Side-chain requirements of a minibinder against YbeY

The site considered here, on the endoribonuclease YbeY from Bacteriovoracales, poses a problem of mixed chemistry. Its strands, helix and loops place nonpolar side chains among charged and polar groups, so a binder must cover hydrophobic surface while compensating the groups it removes from water. All structures and outcomes below are computed, not measured, and each statement about binding is a prediction drawn from a modelled interface.

Target sequence: MEISGKYLNISVSDNSKSPWESKSVLKMLKDSLEVIEKFIYSSKTTLNKKSHPQILLDLHFCGDTRMRAINKAHRGKDKTTDVLSFPGFESLRADGVSDVYDGMIHLGDIIISRQVAQKQAREFKITVADEVIHLFVHGLLHVLGYDHEISEEEEIIMTDLENKILKDISKSRKK

Starting binder, 76 residues: METRRERLAERFLALFEGYLEPIEEPPRERSSRTIRRMLQALIQLMPEEVENADDFLFFIEFKRVIYRIFLPRAYQ

Structure prediction before any mutation:
Amino acid sequence: MEISGKYLNISVSDNSKSPWESKSVLKMLKDSLEVIEKFIYSSKTTLNKKSHPQILLDLHFCGDTRMRAINKAHRGKDKTTDVLSFPGFESLRADGVSDVYDGMIHLGDIIISRQVAQKQAREFKITVADEVIHLFVHGLLHVLGYDHEISEEEEIIMTDLENKILKDISKSRKK
Amino acid sequence: METRRERLAERFLALFEGYLEPIEEPPRERSSRTIRRMLQALIQLMPEEVENADDFLFFIEFKRVIYRIFLPRAYQ
């Protein structure tokens, strides 16, 4: 299944065998694409519309059992988590060293646990769609080359960007 | 595990056999139509068909290699 904006194409996979909030999640992602595309082409990234007119991203929803197995295999941590990211490039940050090329750009893969997202939505008293868009934005920043674990300074940078993007998404929905 | 990875690789090769022209020369630009057909064939290896974490990670890495080879040669 694909969610398409003017520039960004998100390929969505979902291995759920049970009903979940997928319709509202997909609608939230679709409604957020314009804001996300503006950030992708902002002064914070090396990407621009002339050189990179098509952006691809793969988004995967899975359960806790599969997320735990992926986290163990990839990071050596035998526990579930909310989101994992697999960047296609070392860095797409404007201030980073990048080997980006012209043309069609595949940013990478983002994996979100349905169960962790549902649990966190309940804990924060927000909708599952609101929690998933938060996790997606967090994963997107990692795909672009941000990493809050490097330093306290990088944590502030990533948090500020995350909050700005989410605020803009919220504003765009309140037309 | 090894047998599943071999089956995934065989499915990929079967899908891309007509698109894997001999790399007899330095990398060259391919038409965007050819690249789009290759991307559609990769989508047919959908992650939902991969049942375990190791095969999923293999699929992710395999896809990244293919994209790094072919996407630089595509223009819109």
């Amino acid at each position: 299944m694909e969610i398409s904006g003017k520039y960004l194409n998100i390929s969505v996979s979902d291995n759920s065998k049970s009903p979940w909030e997928s319709k509202s999640v997909l609608k939230m992602l679709k409604d957020s694409l314009e804001v996300i595309e503006k950030f992708i082409y902002s002064s914070k990234t090396t990407l621009n519309k002339k050189s990179h007119p098509q952006i691809l991203l793969d988004l995967h929803f899975c359960g806790d059992t599969r997320m735990r197995a992926i986290n163990k295999a990839h990071r050596g941590k035998d526990k579930t988590t909310d989101v994992l990211s697999f960047p296609g490039f070392e860095s797409l940050r404007a201030d980073g060293v990048s080997d980006v090329y012209d043309g069609m750009i595949h940013l990478g893969d983002i994996i979100i646990s349905r169960q962790v997202a549902q649990k966190q939505a309940r804990e924060f008293k927000i909708t599952v769609a609101d929690e998933v868009i938060h996790l997606f934005v967090h994963g997107l920043l990692h795909v672009l080359g941000y990493d809050h674990e490097i330093s306290e300074e990088e944590e502030i940078i990533m948090t500020d960007l995350e909050n700005k993007i989410l605020k803009d998404i919220s504003k765009s929905r309140k037309k | 595990m090894e047998t599943r990875r071999e089956r995934l690789a065989e499915r990929f090769l079967a899908l891309f056999e007509g698109y894997l022209e001999p790399i007899e020369e330095p990398p060259r630009e391919r038409s965007s139509r050819t690249i789009r057909r290759m991307l559609q064939a990769l989508i047919q290896l959908m992650p939902e068909e991969v049942e375990n974490a190791d095969d999923f990670l293999f699929f992710i890495e395999f896809k990244r290699v293919i994209y790094r080879i072919f996407l630089p040669r595509a223009y819109q």

The starting binder meets the target through its second and third helices and the loops that follow them. Each trial mutates the current lead, the best design so far, and is compared with it.

Trial 1. R36H/F70Y alters an arginine in helix 2 that grazes target Q54 and a phenylalanine in helix 3 with no stable target contact. Predicted affinity increases, and both mutations are carried forward. H36 rests against target L56 and M104, binder Q44 gains a hydrogen bond to the backbone of target M1, and Y70 remains unengaged. The contacts suggest that the compact ring at 36 is the useful change, but the trial does not separate the two.

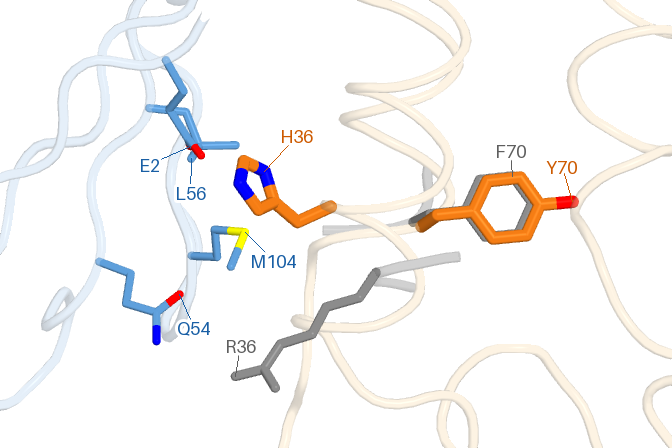
R36H/F70Y with target E2, Q54, L56 and M104, showing old side chains in gray, new ones in orange and target residues in blue. Only one of the repeated predictions is pictured each time, with dashes for its possible hydrogen bonds; some don't hold up in repeat predictions, and the text doesn't count them.

Trial 2. V50P replaces a valine, in the loop between helices 2 and 3, that lightly contacts target R66. The variant underperforms in silico and is dropped. It yields no reliable bound structure, but proline may restrict the backbone geometry that this connection needs.

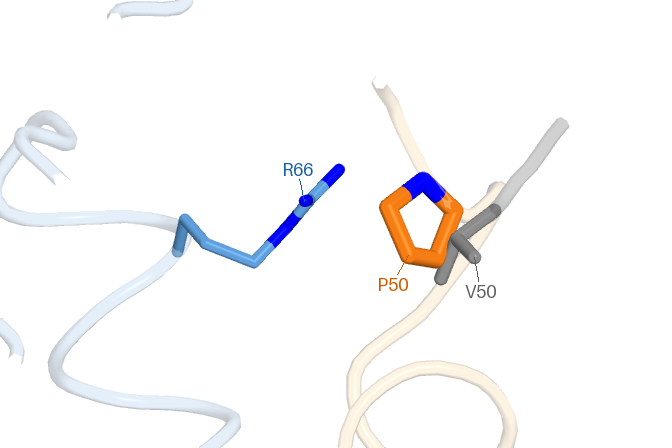
V50P beside target R66.

Trial 3. F56H changes a helix 3 phenylalanine nestled against target H60, I70 and I111. Predicted affinity falls sharply, so F56 stays. The variant cannot be placed on the target with confidence. A smaller, more polar ring is probably a poor partner for the two isoleucines.

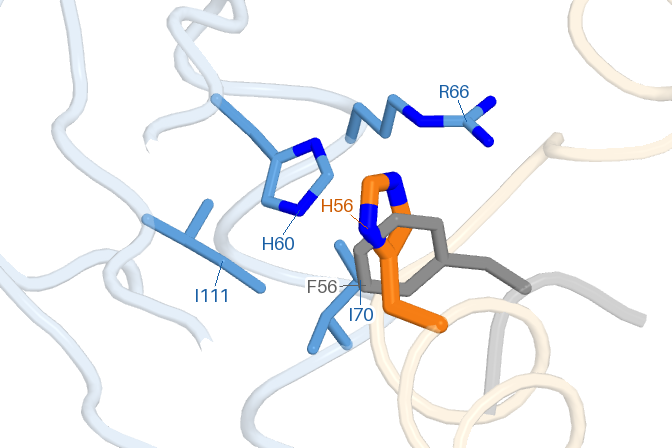
F56H, overlaid on the earlier pose, with target H60, R66, I70 and I111.

Trial 4. E51A shortens a loop glutamate in marginal contact with target R66. Predicted affinity decreases, and the current lead stands. No dependable pose emerges, although the loss of a negative charge near the arginine is a plausible cause.

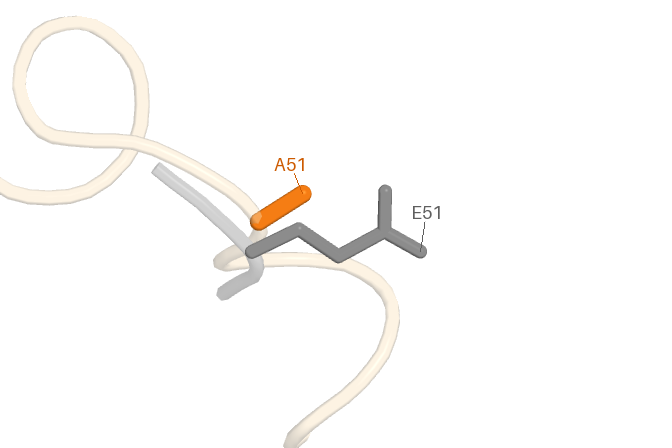
The site of E51A on the binder.

Trial 5. P47E replaces a proline late in helix 2 that only brushes target S13 and N15. This design outperforms the current lead in silico and succeeds it. E47 lies against target S13 and hydrogen-bonds to it and to the backbone of target D14. Elsewhere, binder S32 gains a hydrogen bond to target Q54, and binder I35 and L39 meet target M104 and L56, respectively. Binder H36 leaves target L56, and binder Q44 loses its bond to target M1. Glutamate likely helps by offering the strand polar partners that proline cannot.

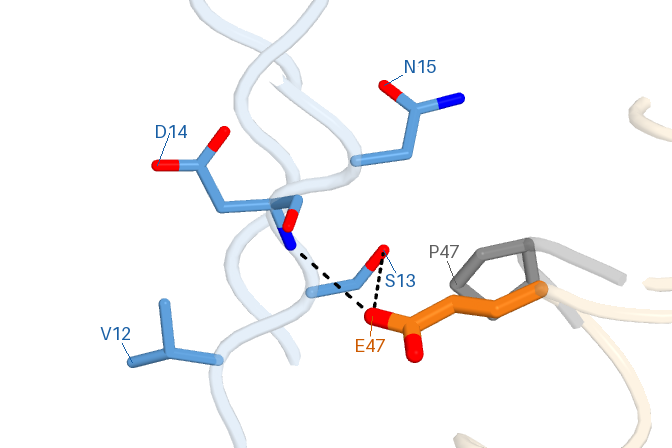
P47E with target V12, S13, D14 and N15.

Trial 6. K63E reverses the charge of a helix 3 lysine that forms salt bridges with target D58 and D109. A large fall in predicted affinity follows, and K63 is retained. The bound arrangement is uncertain, but a carboxylate facing two aspartates would be expected to turn attraction into repulsion.

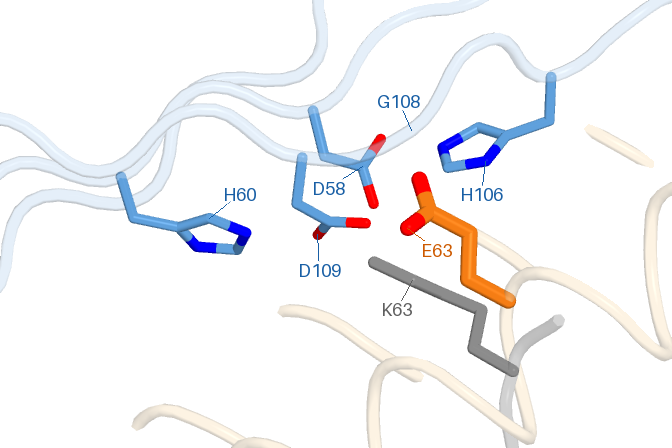
K63E, overlaid on the earlier pose, with target D58, H60, H106, G108 and D109.

Trial 7. I43K puts a charge where a helix 2 isoleucine lies over target S11 and S13. Predicted affinity falls, and the mutation is not kept. K43 hydrogen-bonds to target S11, but binder S32, R64 and Y75 lose their respective contacts with target Q54, G88 and G103. The new bond apparently does not repay the loss of branched, nonpolar packing.

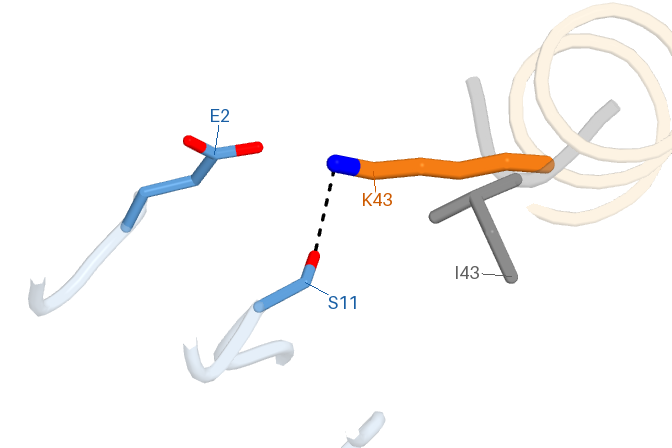
I43K with target E2 and S11, the earlier binder superposed on the new pose.

Trial 8. A74L enlarges an alanine in the C-terminal loop that has no persistent target contact. Predicted affinity is essentially unchanged, and A74 remains. L74 also finds no partner, which may explain the indifference. New contacts from binder H36 to target N9 and from binder Y75 to target P53 bring no evident advantage.

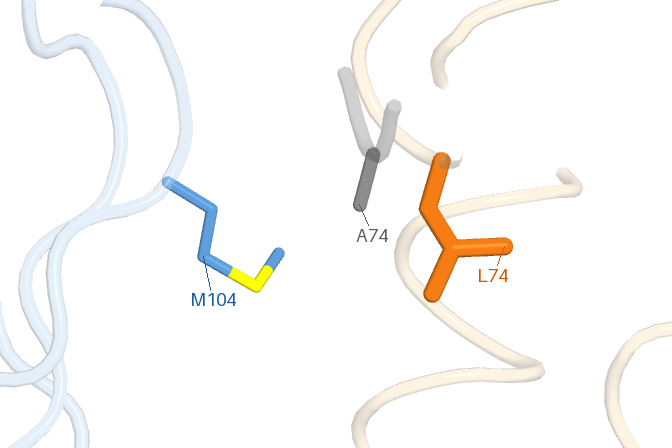
A74L near target M104.

Trial 9. H36R/K63L replaces the histidine, which now hydrogen-bonds to target E2, and the lysine paired with target D58 and D109. The variant underperforms in silico by a wide margin and is discarded. No trustworthy complex is obtained. Leaving the aspartates without a positive partner is a likely cause, consistent with trial 6, although H36R may contribute.

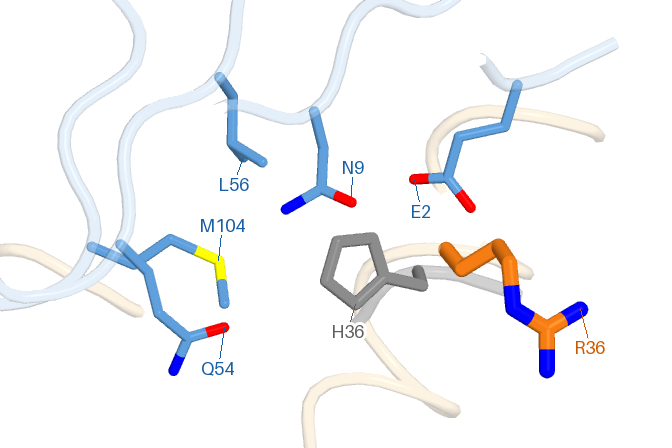
H36R, overlaid on the earlier pose, with target E2, N9, Q54, L56 and M104.

Trial 10. Q40I exchanges a helix 2 glutamine that hydrogen-bonds to target S11 and the backbone of target M1. Predicted affinity decreases, so Q40 is kept. I40 makes no lasting contact, and binder R64 loses its bond to the backbone of target G88. This position seems to depend on hydrogen bonding, which a hydrocarbon side chain cannot supply.

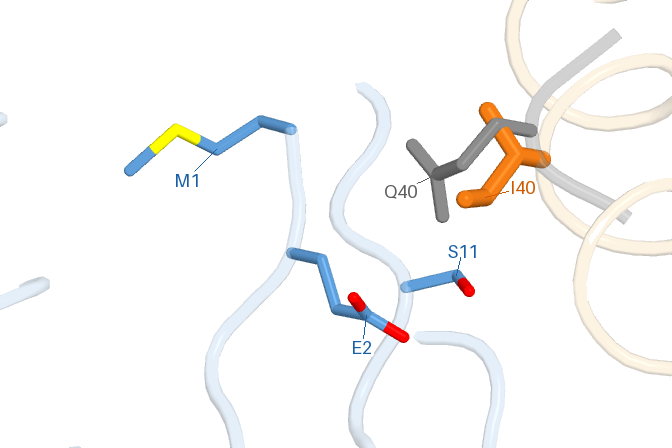
Q40I with target M1, E2 and S11.

Trial 11. A74H places an imidazole at the unengaged loop alanine. The variant performs about as well in silico as the current lead, which is retained. Like leucine, histidine makes no stable target contact here. Binder R73 gains a backbone hydrogen bond with target D102, perhaps offset by binder R64 and Y75 losing contact with target G88 and G103.

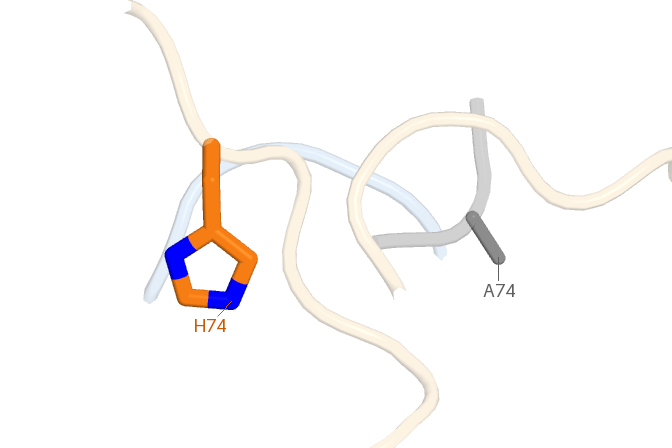
A74H, with the earlier binder superposed on the new pose.

Trial 12. S32H replaces a helix 2 serine that hydrogen-bonds to target Q54. Predicted affinity holds roughly steady, and the mutation is not adopted. H32 leans on target M104 instead, while binder Y75 parts from target G103. The interactions traded appear to be of similar worth.

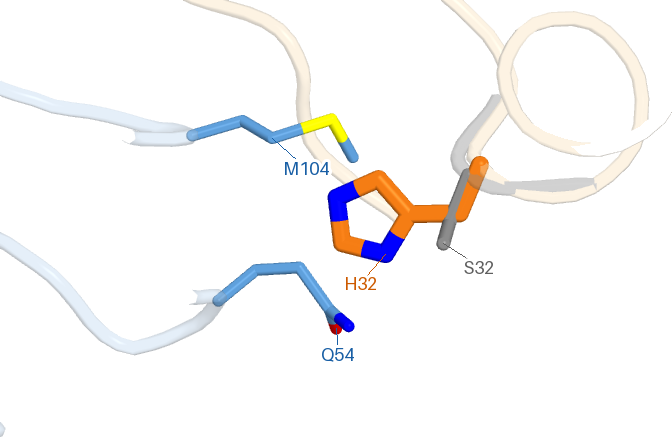
S32H with target Q54 and M104.

Trial 13. F56Y/I60V modifies two helix 3 residues, the phenylalanine against target H60, I70 and I111 and the isoleucine against target F86 and D109. The pair underperforms in silico and is set aside. The binder adopts a different pose, in which Y56 contacts target Y101, M104, I105 and H106 and hydrogen-bonds to the target backbone at D99 and H106. V60 also meets target H106. The added hydroxyl, the smaller aliphatic side chain, or both may disfavor the original fit.

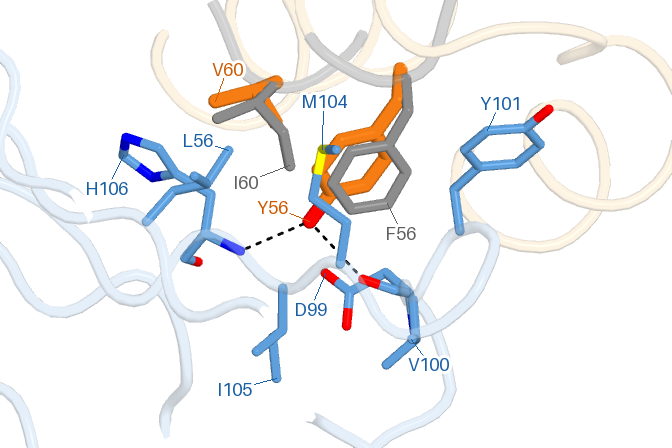
F56Y/I60V with target L56, D99, V100, Y101, M104, I105 and H106, the earlier binder superposed on the new pose.

Trial 14. Y75N substitutes a small amide for a C-terminal loop tyrosine that rests on target G103. Predicted affinity rises, making this the current lead. N75 has no regular partner, but binder L39, I43 and M46 gain packing against target E2, M1 and S13, respectively. Binder S32, L57 and I60 lose contacts with target Q54, H74 and F86. Releasing the tail may let helix 2 settle more favorably on the strands, though the link is indirect.

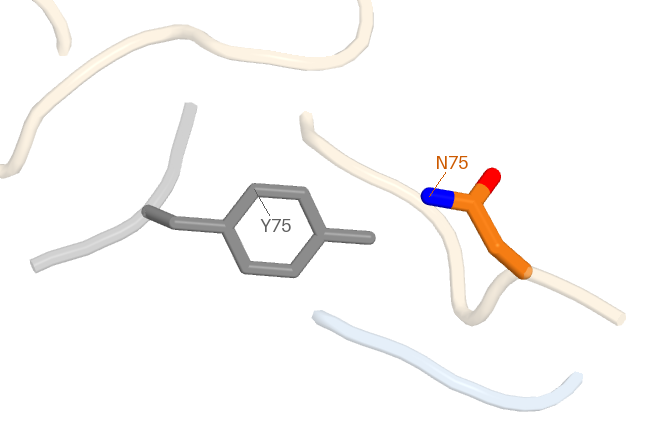
Y75N, with the earlier binder superposed on the new pose.

Trial 15. E49G removes the side chain of a glutamate that ends helix 2 and has no sustained target contact. Predicted affinity increases, and the mutation is adopted. G49 is equally unengaged, so the contacts do not explain the result. Glycine might ease the turn out of the helix.

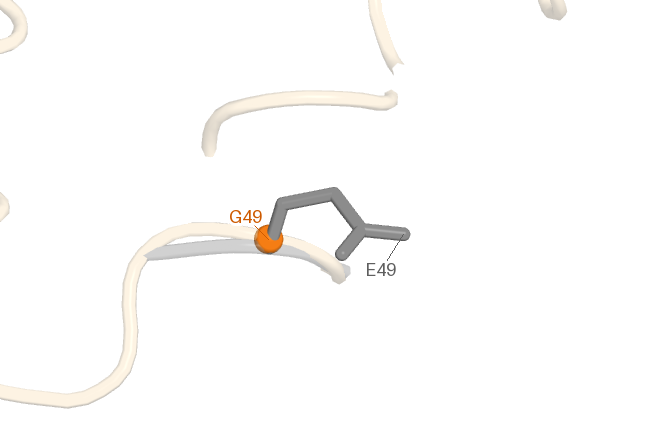
The site of E49G on the binder.

The best design overall carries R36H/P47E/E49G/F70Y/Y75N. It far outperforms the starting binder in silico, and its interface is modelled with confidence.

Final sequence: METRRERLAERFLALFEGYLEPIEEPPRERSSRTIHRMLQALIQLMEEGVENADDFLFFIEFKRVIYRIYLPRANQ

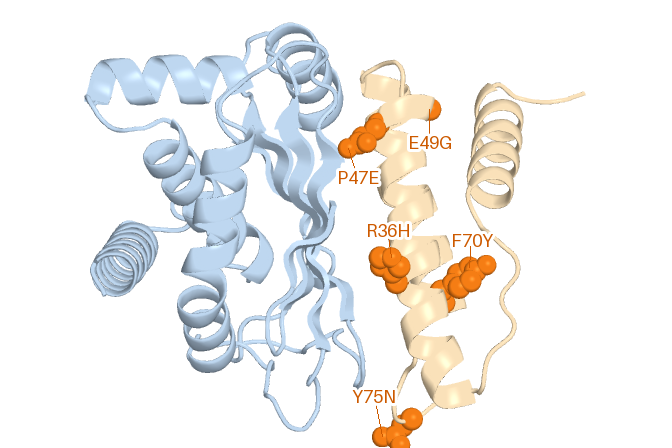
The final complex, with the target in pale blue, the binder in pale orange and side chains that differ from the start as orange spheres.

The predictions favor two features of binder helix 3 most clearly: a nonpolar aromatic ring at 56, against target H60, I70, F86 and I111, and a positive charge at 63, facing target D58 and D109. Binder A53 and L57 extend the nonpolar surface along the target helix, though neither is varied here. Along helix 2, the models prefer chemistry matched to each position, with a hydrogen-bonding amide at 40, a branched hydrophobe at 43, and a glutamate at 47 that reaches target S13 and D14. Histidine at 36 hydrogen-bonds to target E2, but its support comes only from paired mutations.

In and around the binder's connecting loop, the predictions favor G49 together with V50 and E51, which engage target R66 through backbone hydrogen bonds. Asparagine is preferred to tyrosine at 75, while positions 32 and 74 tolerate the substitutions tried. The changes predicted to weaken binding, and so best avoided, are a polar ring at 56, reversal and probably removal of the charge at 63, a hydrophobe at 40, lysine at 43, proline at 50 and truncation of the glutamate at 51.